Q: The target is the N-terminal catalytic domain of a Mur ligase-type protein from Nitrospira sp., and the binder is a 117-residue nanobody.

Target sequence: MARDPLTVTQLLAALHGQVEVQEQRGDVNRPVHGIADDSRAVTGGSLFVAVKGERVDGHDFIEQAIKAGAGAVIAQAAVASGSVPFVRVADSRKALGLLGSRFYGDPSARLKKSSA

Starting nanobody: QVQLAESGGGLVQPGGSLRLSCSASGGFSSIFSMGWYRQAPGKQRELVASILRSRNPVTNYADSVKGRFTISRDNVEKRVYLEMNNLKPEDTAVYYCNAVYKYDMYWGQGTQVTVSS

Predicted starting complex, target first:
Amino acid sequence: MARDPLTVTQLLAALHGQVEVQEQRGDVNRPVHGIADDSRAVTGGSLFVAVKGERVDGHDFIEQAIKAGAGAVIAQAAVASGSVPFVRVADSRKALGLLGSRFYGDPSARLKKSSA
Amino acid sequence: QVQLAESGGGLVQPGGSLRLSCSASGGFSSIFSMGWYRQAPGKQRELVASILRSRNPVTNYADSVKGRFTISRDNVEKRVYLEMNNLKPEDTAVYYCNAVYKYDMYWGQGTQVTVSS
Repeated sequence: MARDPLTVTQLLAALHGQVEVQEQRGDVNRPVHGIADDSRAVTGGSLFVAVKGERVDGHDFIEQAIKAGAGAVIAQAAVASGSVPFVRVADSRKALGLLGSRFYGDPSARLKKSSA
Repeated sequence: QVQLAESGGGLVQPGGSLRLSCSASGGFSSIFSMGWYRQAPGKQRELVASILRSRNPVTNYADSVKGRFTISRDNVEKRVYLEMNNLKPEDTAVYYCNAVYKYDMYWGQGTQVTVSS
């Protein structure tokens, strides 16, 4: 039997003691249906994590991610997020790794029977 | 496994104040998030305020309560408080304590707040 999807706040618990949460706003009790660091991969209800890469800064694509249906945003910089829940963290790259590991690598976090 | 108990609700006139308290029990050394939600009859449960366990407390407030409500947390006694000032009739609801511990979400039984002349 599948468990309900984790909320933003439940996923943020993966950061406790590892990455400092610096700001939160909006309803972070919203379920997460996927995690993306590329605005082109965002689907409805995705958690978008803005990460600064060598060539591209993910913070420049937050507005695009919201338009693509992101249900929440995690970022390292203080940015506008409209009505979408927002969380600012000290290290968004490390957060992406921890959140992704919790969401995709932990069977209890996903709890779905997948058959292709 | 986490048990939450709310107190401090009641009947108050518009413009009045109340302080809600919630205690957590179950032997936890650290609870990541605690907060308050409310539900008025016929409406969906909505976030009122939340507070994270962090070096600097990180709070989150619904727009409708900003400037009037203050959340605070006592990590030693594992309590969360909601100071509610300048209460309005639209604040009337059952208020639920909420906590997140080890990826699980826990709820109290709720406490009634009624703002009426």

How does the starting design sit?

A: All structures and binding effects here are computational predictions, with no experimental measurement behind them. Numbering runs sequentially along each chain rather than following an antibody scheme.

On the target's helical side, CDR1 residue F32 rests against L12, A13 and the loop residue H16. From CDR3, V100 meets target T9, M105 meets Q10 and N29, and Y103 covers A13, A14 and R102 while its backbone hydrogen-bonds to Q10.

CDR2 follows a neighbouring target strand: L52 contacts V21 and Q24, V58 lies along V21 through Q24, and S50 hydrogen-bonds to Q24. In the framework, Y37 touches target N29, and N60 meets Q24 and R25 and hydrogen-bonds to the G26 backbone. Each variant is compared with the parent sequence, meaning the best design so far.

Q: Could L52F, in CDR2, strengthen binding?

A: No, predicted binding stays about level. The phenylalanine keeps leucine's contacts with target V21 and Q24 and also reaches L12. The ring seems to fit, but the extra hydrophobic contact brings no clear benefit, so L52 stays.

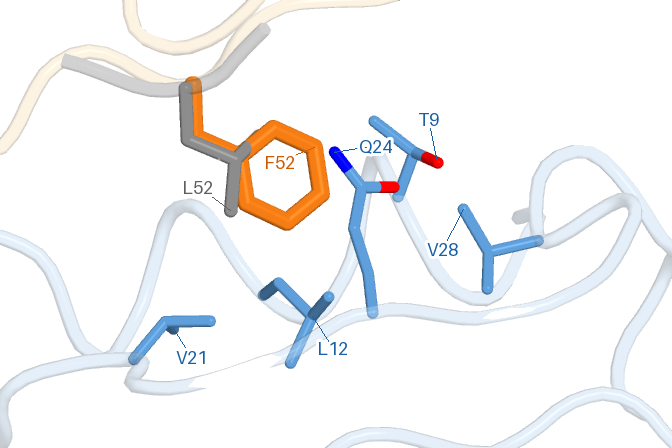
L52F near target T9, L12, V21, Q24 and V28, with the old side chain gray, the new one orange and target residues blue. Each close-up shows one of several predicted models, with close polar atoms joined by dashes; the text follows the consensus of the predictions, so the two can differ.

Q: Is the CDR2 variant R53L worth pursuing?

A: Yes, it is predicted to bind better. The contacts don't explain why: arginine only grazes target H16, leucine has no consistent partner, and the binder's S50 loses its hydrogen bond to Q24. Removing a long, charged side chain may suit the loop, but that is conjecture. R53L enters the parent sequence.

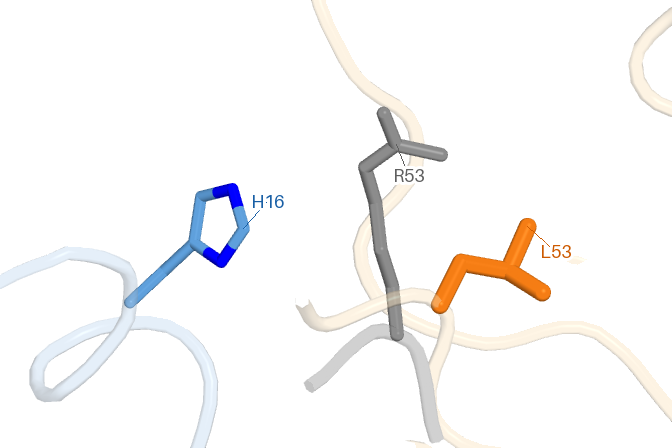
R53L shown with target H16.

Q: Gain, loss or no change from L52I in CDR2 together with M105D in CDR3?

A: A predicted gain, and both replacements are kept. Isoleucine contacts target V21 and Q24 just as leucine does. Methionine only leans against target Q10, whereas aspartate also hydrogen-bonds to it, a natural pairing of carboxylate and amide. Elsewhere, the bond from binder S50 to Q24 returns, and the one from the Y103 backbone to Q10 disappears. The aspartate's bond is a plausible contributor, but neither replacement can be credited alone.

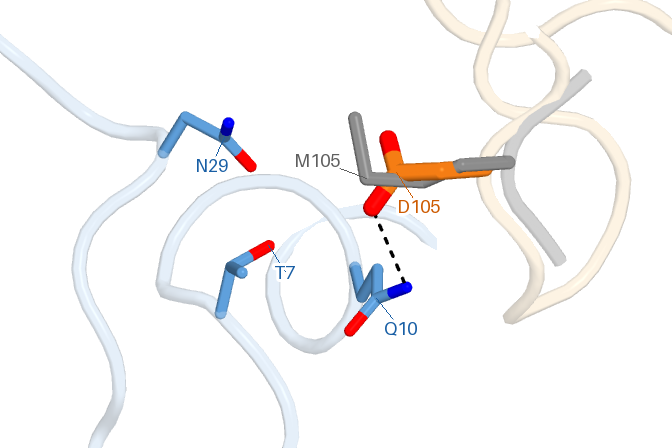
M105D shown with target T7, Q10 and N29.

Q: Could Y101T, in CDR3, improve affinity?

A: No, it likely stays about the same. The tyrosine has no lasting target contact, and threonine just brushes A13. Nearby, the binder's K102 gains a backbone hydrogen bond to target R102, while Y103 loses its contacts with A13, A14 and R102. These shifts may offset each other. The parent sequence keeps Y101.

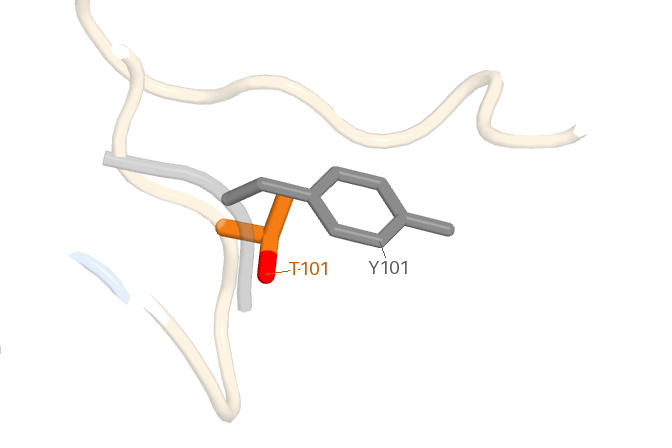
Y101T, with no target residue close enough to be drawn.

Q: Is S30R, in CDR1, worth taking further?

A: Not for binding, which is predicted to be essentially unchanged. Serine skims target H16, and the longer arginine settles against it. Fuller contact with this loop residue apparently adds little, so S30 remains.

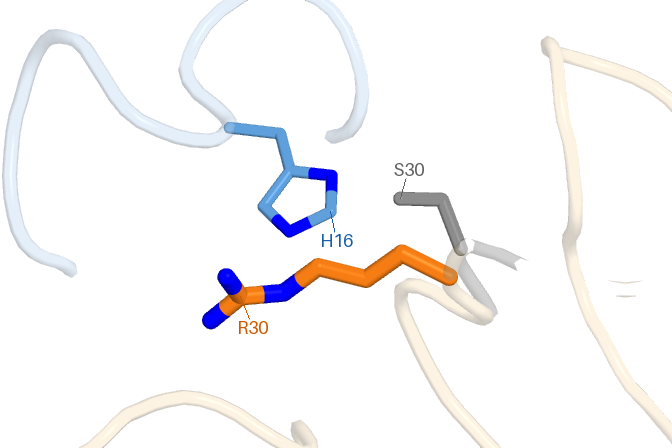
S30R shown with target H16.

Q: Gain, loss or no change from Y103L in CDR3?

A: A predicted loss. Tyrosine spans target A13, A14 and R102, while leucine keeps A13 and R102 but misses A14. A broad aromatic ring probably suits the small alanines and the arginine better than a shorter, branched chain does. Y101T disturbs these contacts without a net penalty, however, so the A14 contact is unlikely to be the whole explanation. Y103 stays.

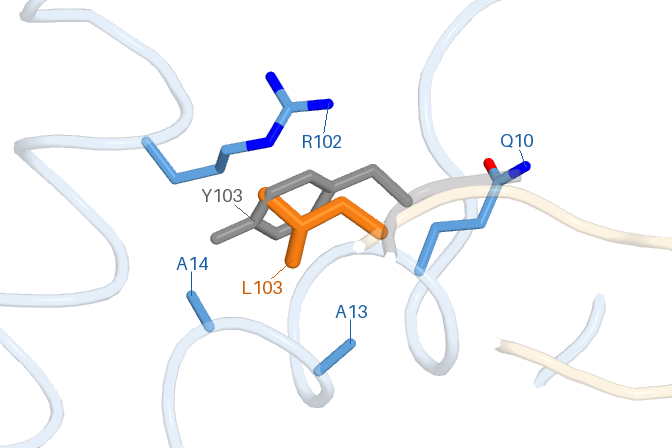
Y103L shown with target Q10, A13, A14 and R102.

Q: Could V58Y and T59H, both in CDR2, tighten binding?

A: No, predicted binding is far worse, and the variant cannot be placed on the target with confidence. In the parent sequence, V58 lies along target V21 through Q24 and makes a backbone hydrogen bond to Q24, which T59 only grazes. Bulky rings may disrupt this close approach to the strand, though the responsibility can't be assigned to either one. Neither is kept.

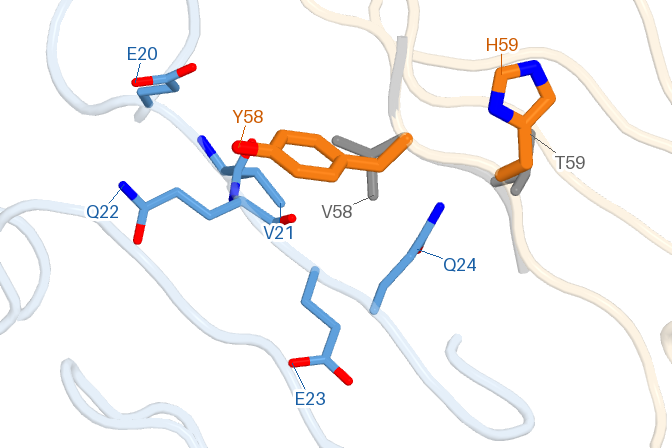
V58Y and T59H laid onto the parent's pose, with target E20, V21, Q22, E23 and Q24.

Q: Is the CDR1 variant F32Q worth pursuing?

A: No, it is expected to bind far worse. In the parent sequence, the phenylalanine nestles among target T9, L12, A13 and H16; with glutamine, no reliable binding arrangement emerges. A flexible polar amide is probably a poor substitute for a ring on this largely nonpolar patch. F32 is retained.

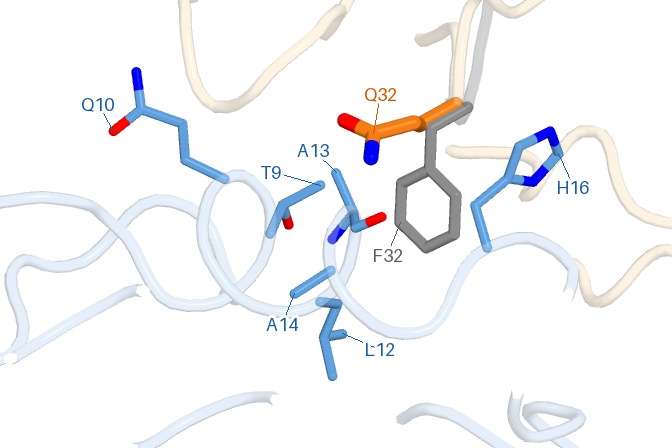
F32Q laid onto the parent's pose, with target T9, Q10, L12, A13, A14 and H16.

Q: Gain, loss or no change from I52W in CDR2?

A: A loss in predicted binding. Tryptophan keeps isoleucine's contacts with target V21 and Q24 and extends to T9, L12, V28 and V87, so touching more of the target is no guarantee of improvement. Since phenylalanine is tolerated here in the starting design, the likely problem is tryptophan's greater bulk rather than aromatic character. I52 stays.

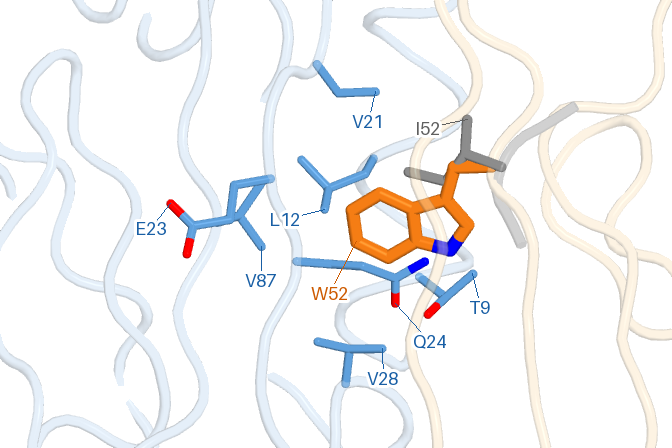
I52W shown with target T9, L12, V21, E23, Q24, V28 and V87.

Q: Could D104Q with D105M, both in CDR3, boost affinity?

A: No, the pair likely reduces it. Position 104 only brushes target Q10 with either side chain. Methionine at 105 lies against Q10 and N29 but gives up aspartate's hydrogen bond to Q10. The binder's Y103 regains its backbone bond to Q10, and F32 loses touch with T9. This fits a preference for aspartate at 105, although the replacement at 104 prevents a clean test. Both aspartates remain.

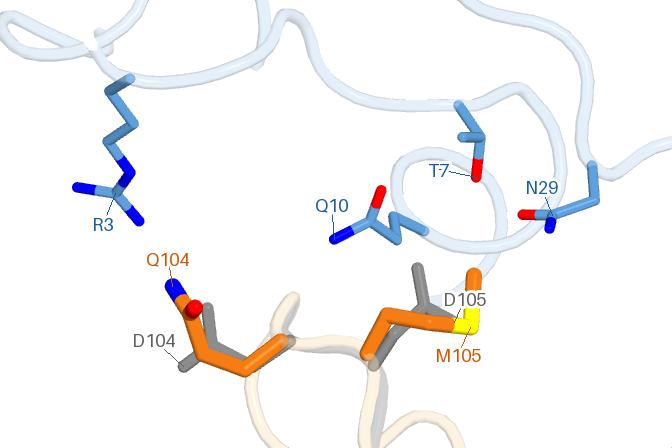
D104Q and D105M shown with target R3, T7, Q10 and N29.

Q: Is S54Q, in CDR2, worth pursuing?

A: Yes, it is predicted to bind better. Serine makes no consistent target contact, while glutamine reaches V21, rests against it and hydrogen-bonds to its backbone. The longer side chain seems to bring an amide within range of the target's main chain. That apparently outweighs the binder's V58 losing both its backbone bond and its packing with Q24. S54Q joins the parent sequence.

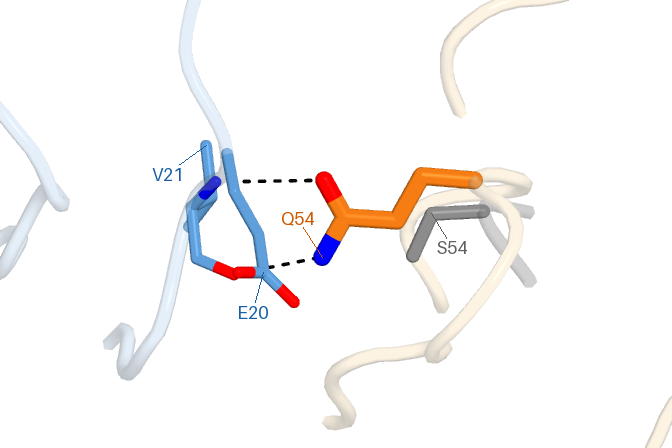
S54Q shown with target E20 and V21.

Q: Gain, loss or no change from S33N in CDR1?

A: No appreciable change is predicted. Asparagine makes fuller contact with target T9 than serine does, but the binder's F32 loses T9 and I52 loses Q24. Contact seems to be redistributed rather than improved, and S33 stays.

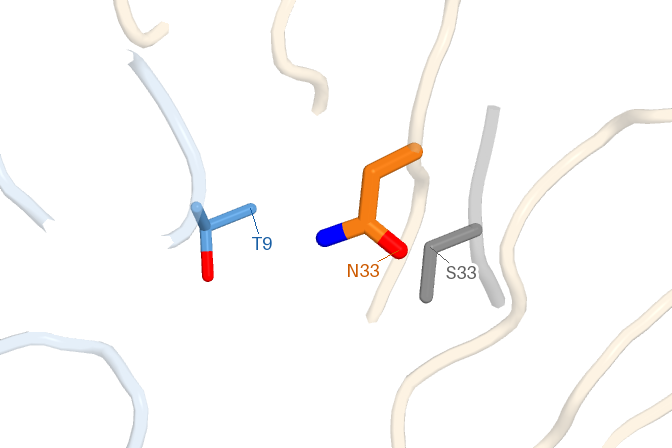
S33N shown with target T9.

Q: Could Y101T raise affinity now that Q54 is present?

A: No, computed binding again stays about level. Threonine grazes target A13, where tyrosine has no regular partner. The binder's V58 recovers contact with Q24, but Y103 loses A13 and A14, and D105 no longer packs against Q10. Position 101 seems to influence its neighbours more than it engages the target. The replacement is not adopted.

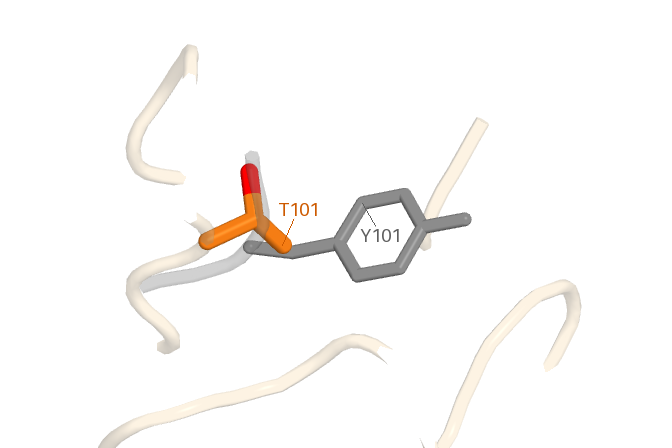
Y101T in the Q54 background, with no target residue near enough to be drawn.

Q: Is S30R worth pursuing in this parent sequence?

A: Not for binding; the prediction is about the same. Here arginine, like serine, only skims target H16. Position 30 appears peripheral in both backgrounds, and the serine is kept.

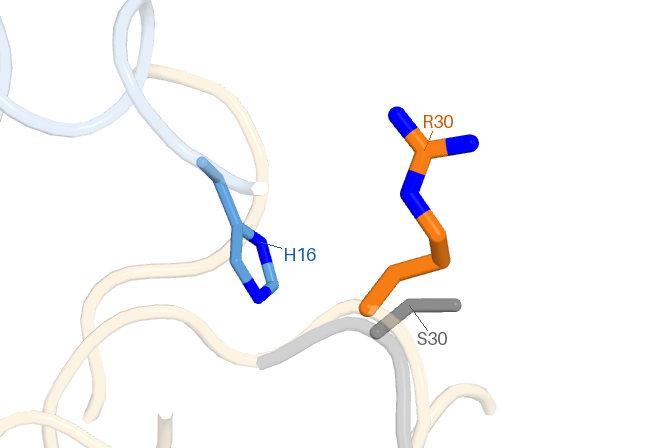
S30R in the Q54 background, shown with target H16.

Q: Gain, loss or no change from N56R in CDR2?

A: No real change in predicted binding. Arginine could in principle form a salt bridge with target E20, but it makes only glancing contact, as asparagine does. A nearby opposite charge is evidently not enough, so N56 remains.

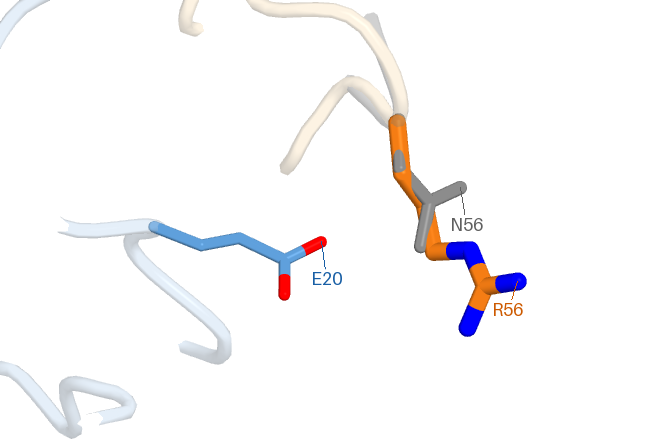
N56R shown with target E20.

Q: Could T59S, in CDR2, strengthen binding?

A: No, it likely stays level. Both small hydroxyl side chains only brush target Q24. The binder's V58 regains its backbone hydrogen bond to Q24 without a clear benefit, suggesting that this bond is not decisive. T59 stays.

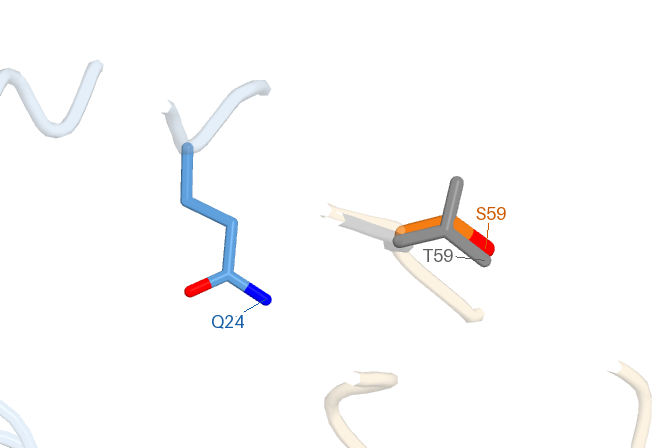
T59S shown with target Q24.

Q: Is the CDR1 variant F32M worth pursuing?

A: No, it is predicted to bind worse. Methionine keeps target A13 and H16 but loses phenylalanine's contacts with T9 and L12. The penalty is smaller than with glutamine, which suggests that hydrophobicity helps and that the ring's breadth matters as well. F32 is kept.

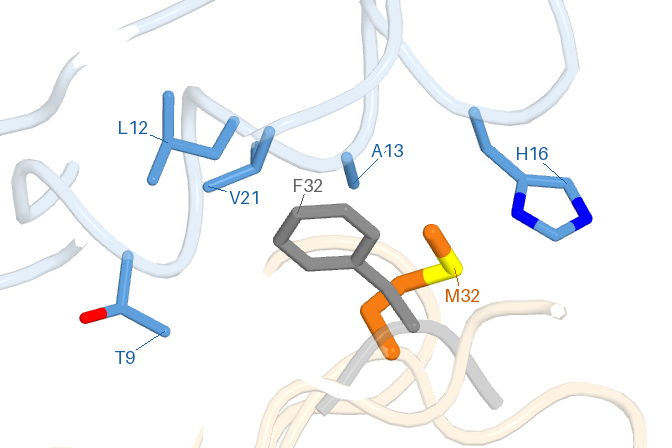
F32M shown with target T9, L12, A13, H16 and V21.

Q: Which design comes out best overall?

A: The one carrying L52I, R53L, S54Q and M105D. It is predicted to bind far better than the starting design, and its interface is modelled with confidence.

Final nanobody: QVQLAESGGGLVQPGGSLRLSCSASGGFSSIFSMGWYRQAPGKQRELVASIILQRNPVTNYADSVKGRFTISRDNVEKRVYLEMNNLKPEDTAVYYCNAVYKYDDYWGQGTQVTVSS

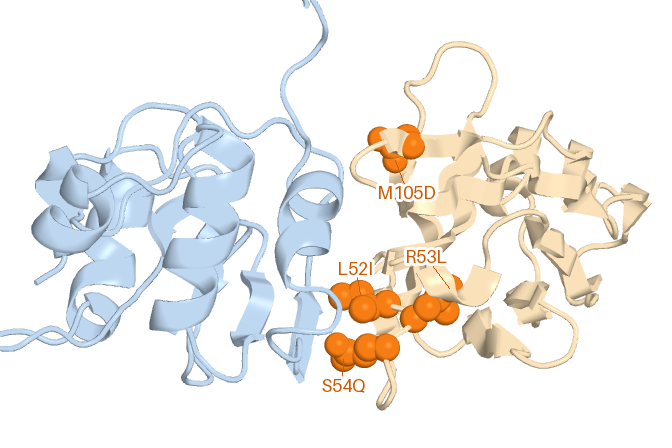
The final complex, with the target pale blue, the binder pale orange and the side chains that differ from the start as orange spheres.

Q: What does this target want from a binder?

A: On the helical side, the predictions favor aromatic cover: binder F32 over target T9, L12, A13 and H16, and Y103 over A13, A14 and R102. Beside them, V100 meets T9 and Q10, and D105 hydrogen-bonds to Q10, though aspartate's advantage is seen only alongside other replacements.

Along the strand, they favor moderately sized hydrophobic residues, with binder I52 against target V21 and Q24 and V58 along V21 through E23, plus a glutamine at 54 that reaches the V21 backbone. Leucine is preferred to arginine at 53, for reasons the contacts leave open. Binder S50 and N60 hydrogen-bond to target Q24 and the G26 backbone, and Y37 and L47 rest against N29 and D27, but these positions are untested.

The predictions argue against glutamine or methionine at 32, leucine at 103, tryptophan at 52, and the pairs V58Y with T59H and D104Q with D105M. The replacements tried at 30, 33, 56 and 101, and T59S alone, make little difference. What they favor overall is keeping the aromatic contacts, avoiding excess bulk beside the strand, and placing polar side chains where they can reach a hydrogen-bond partner.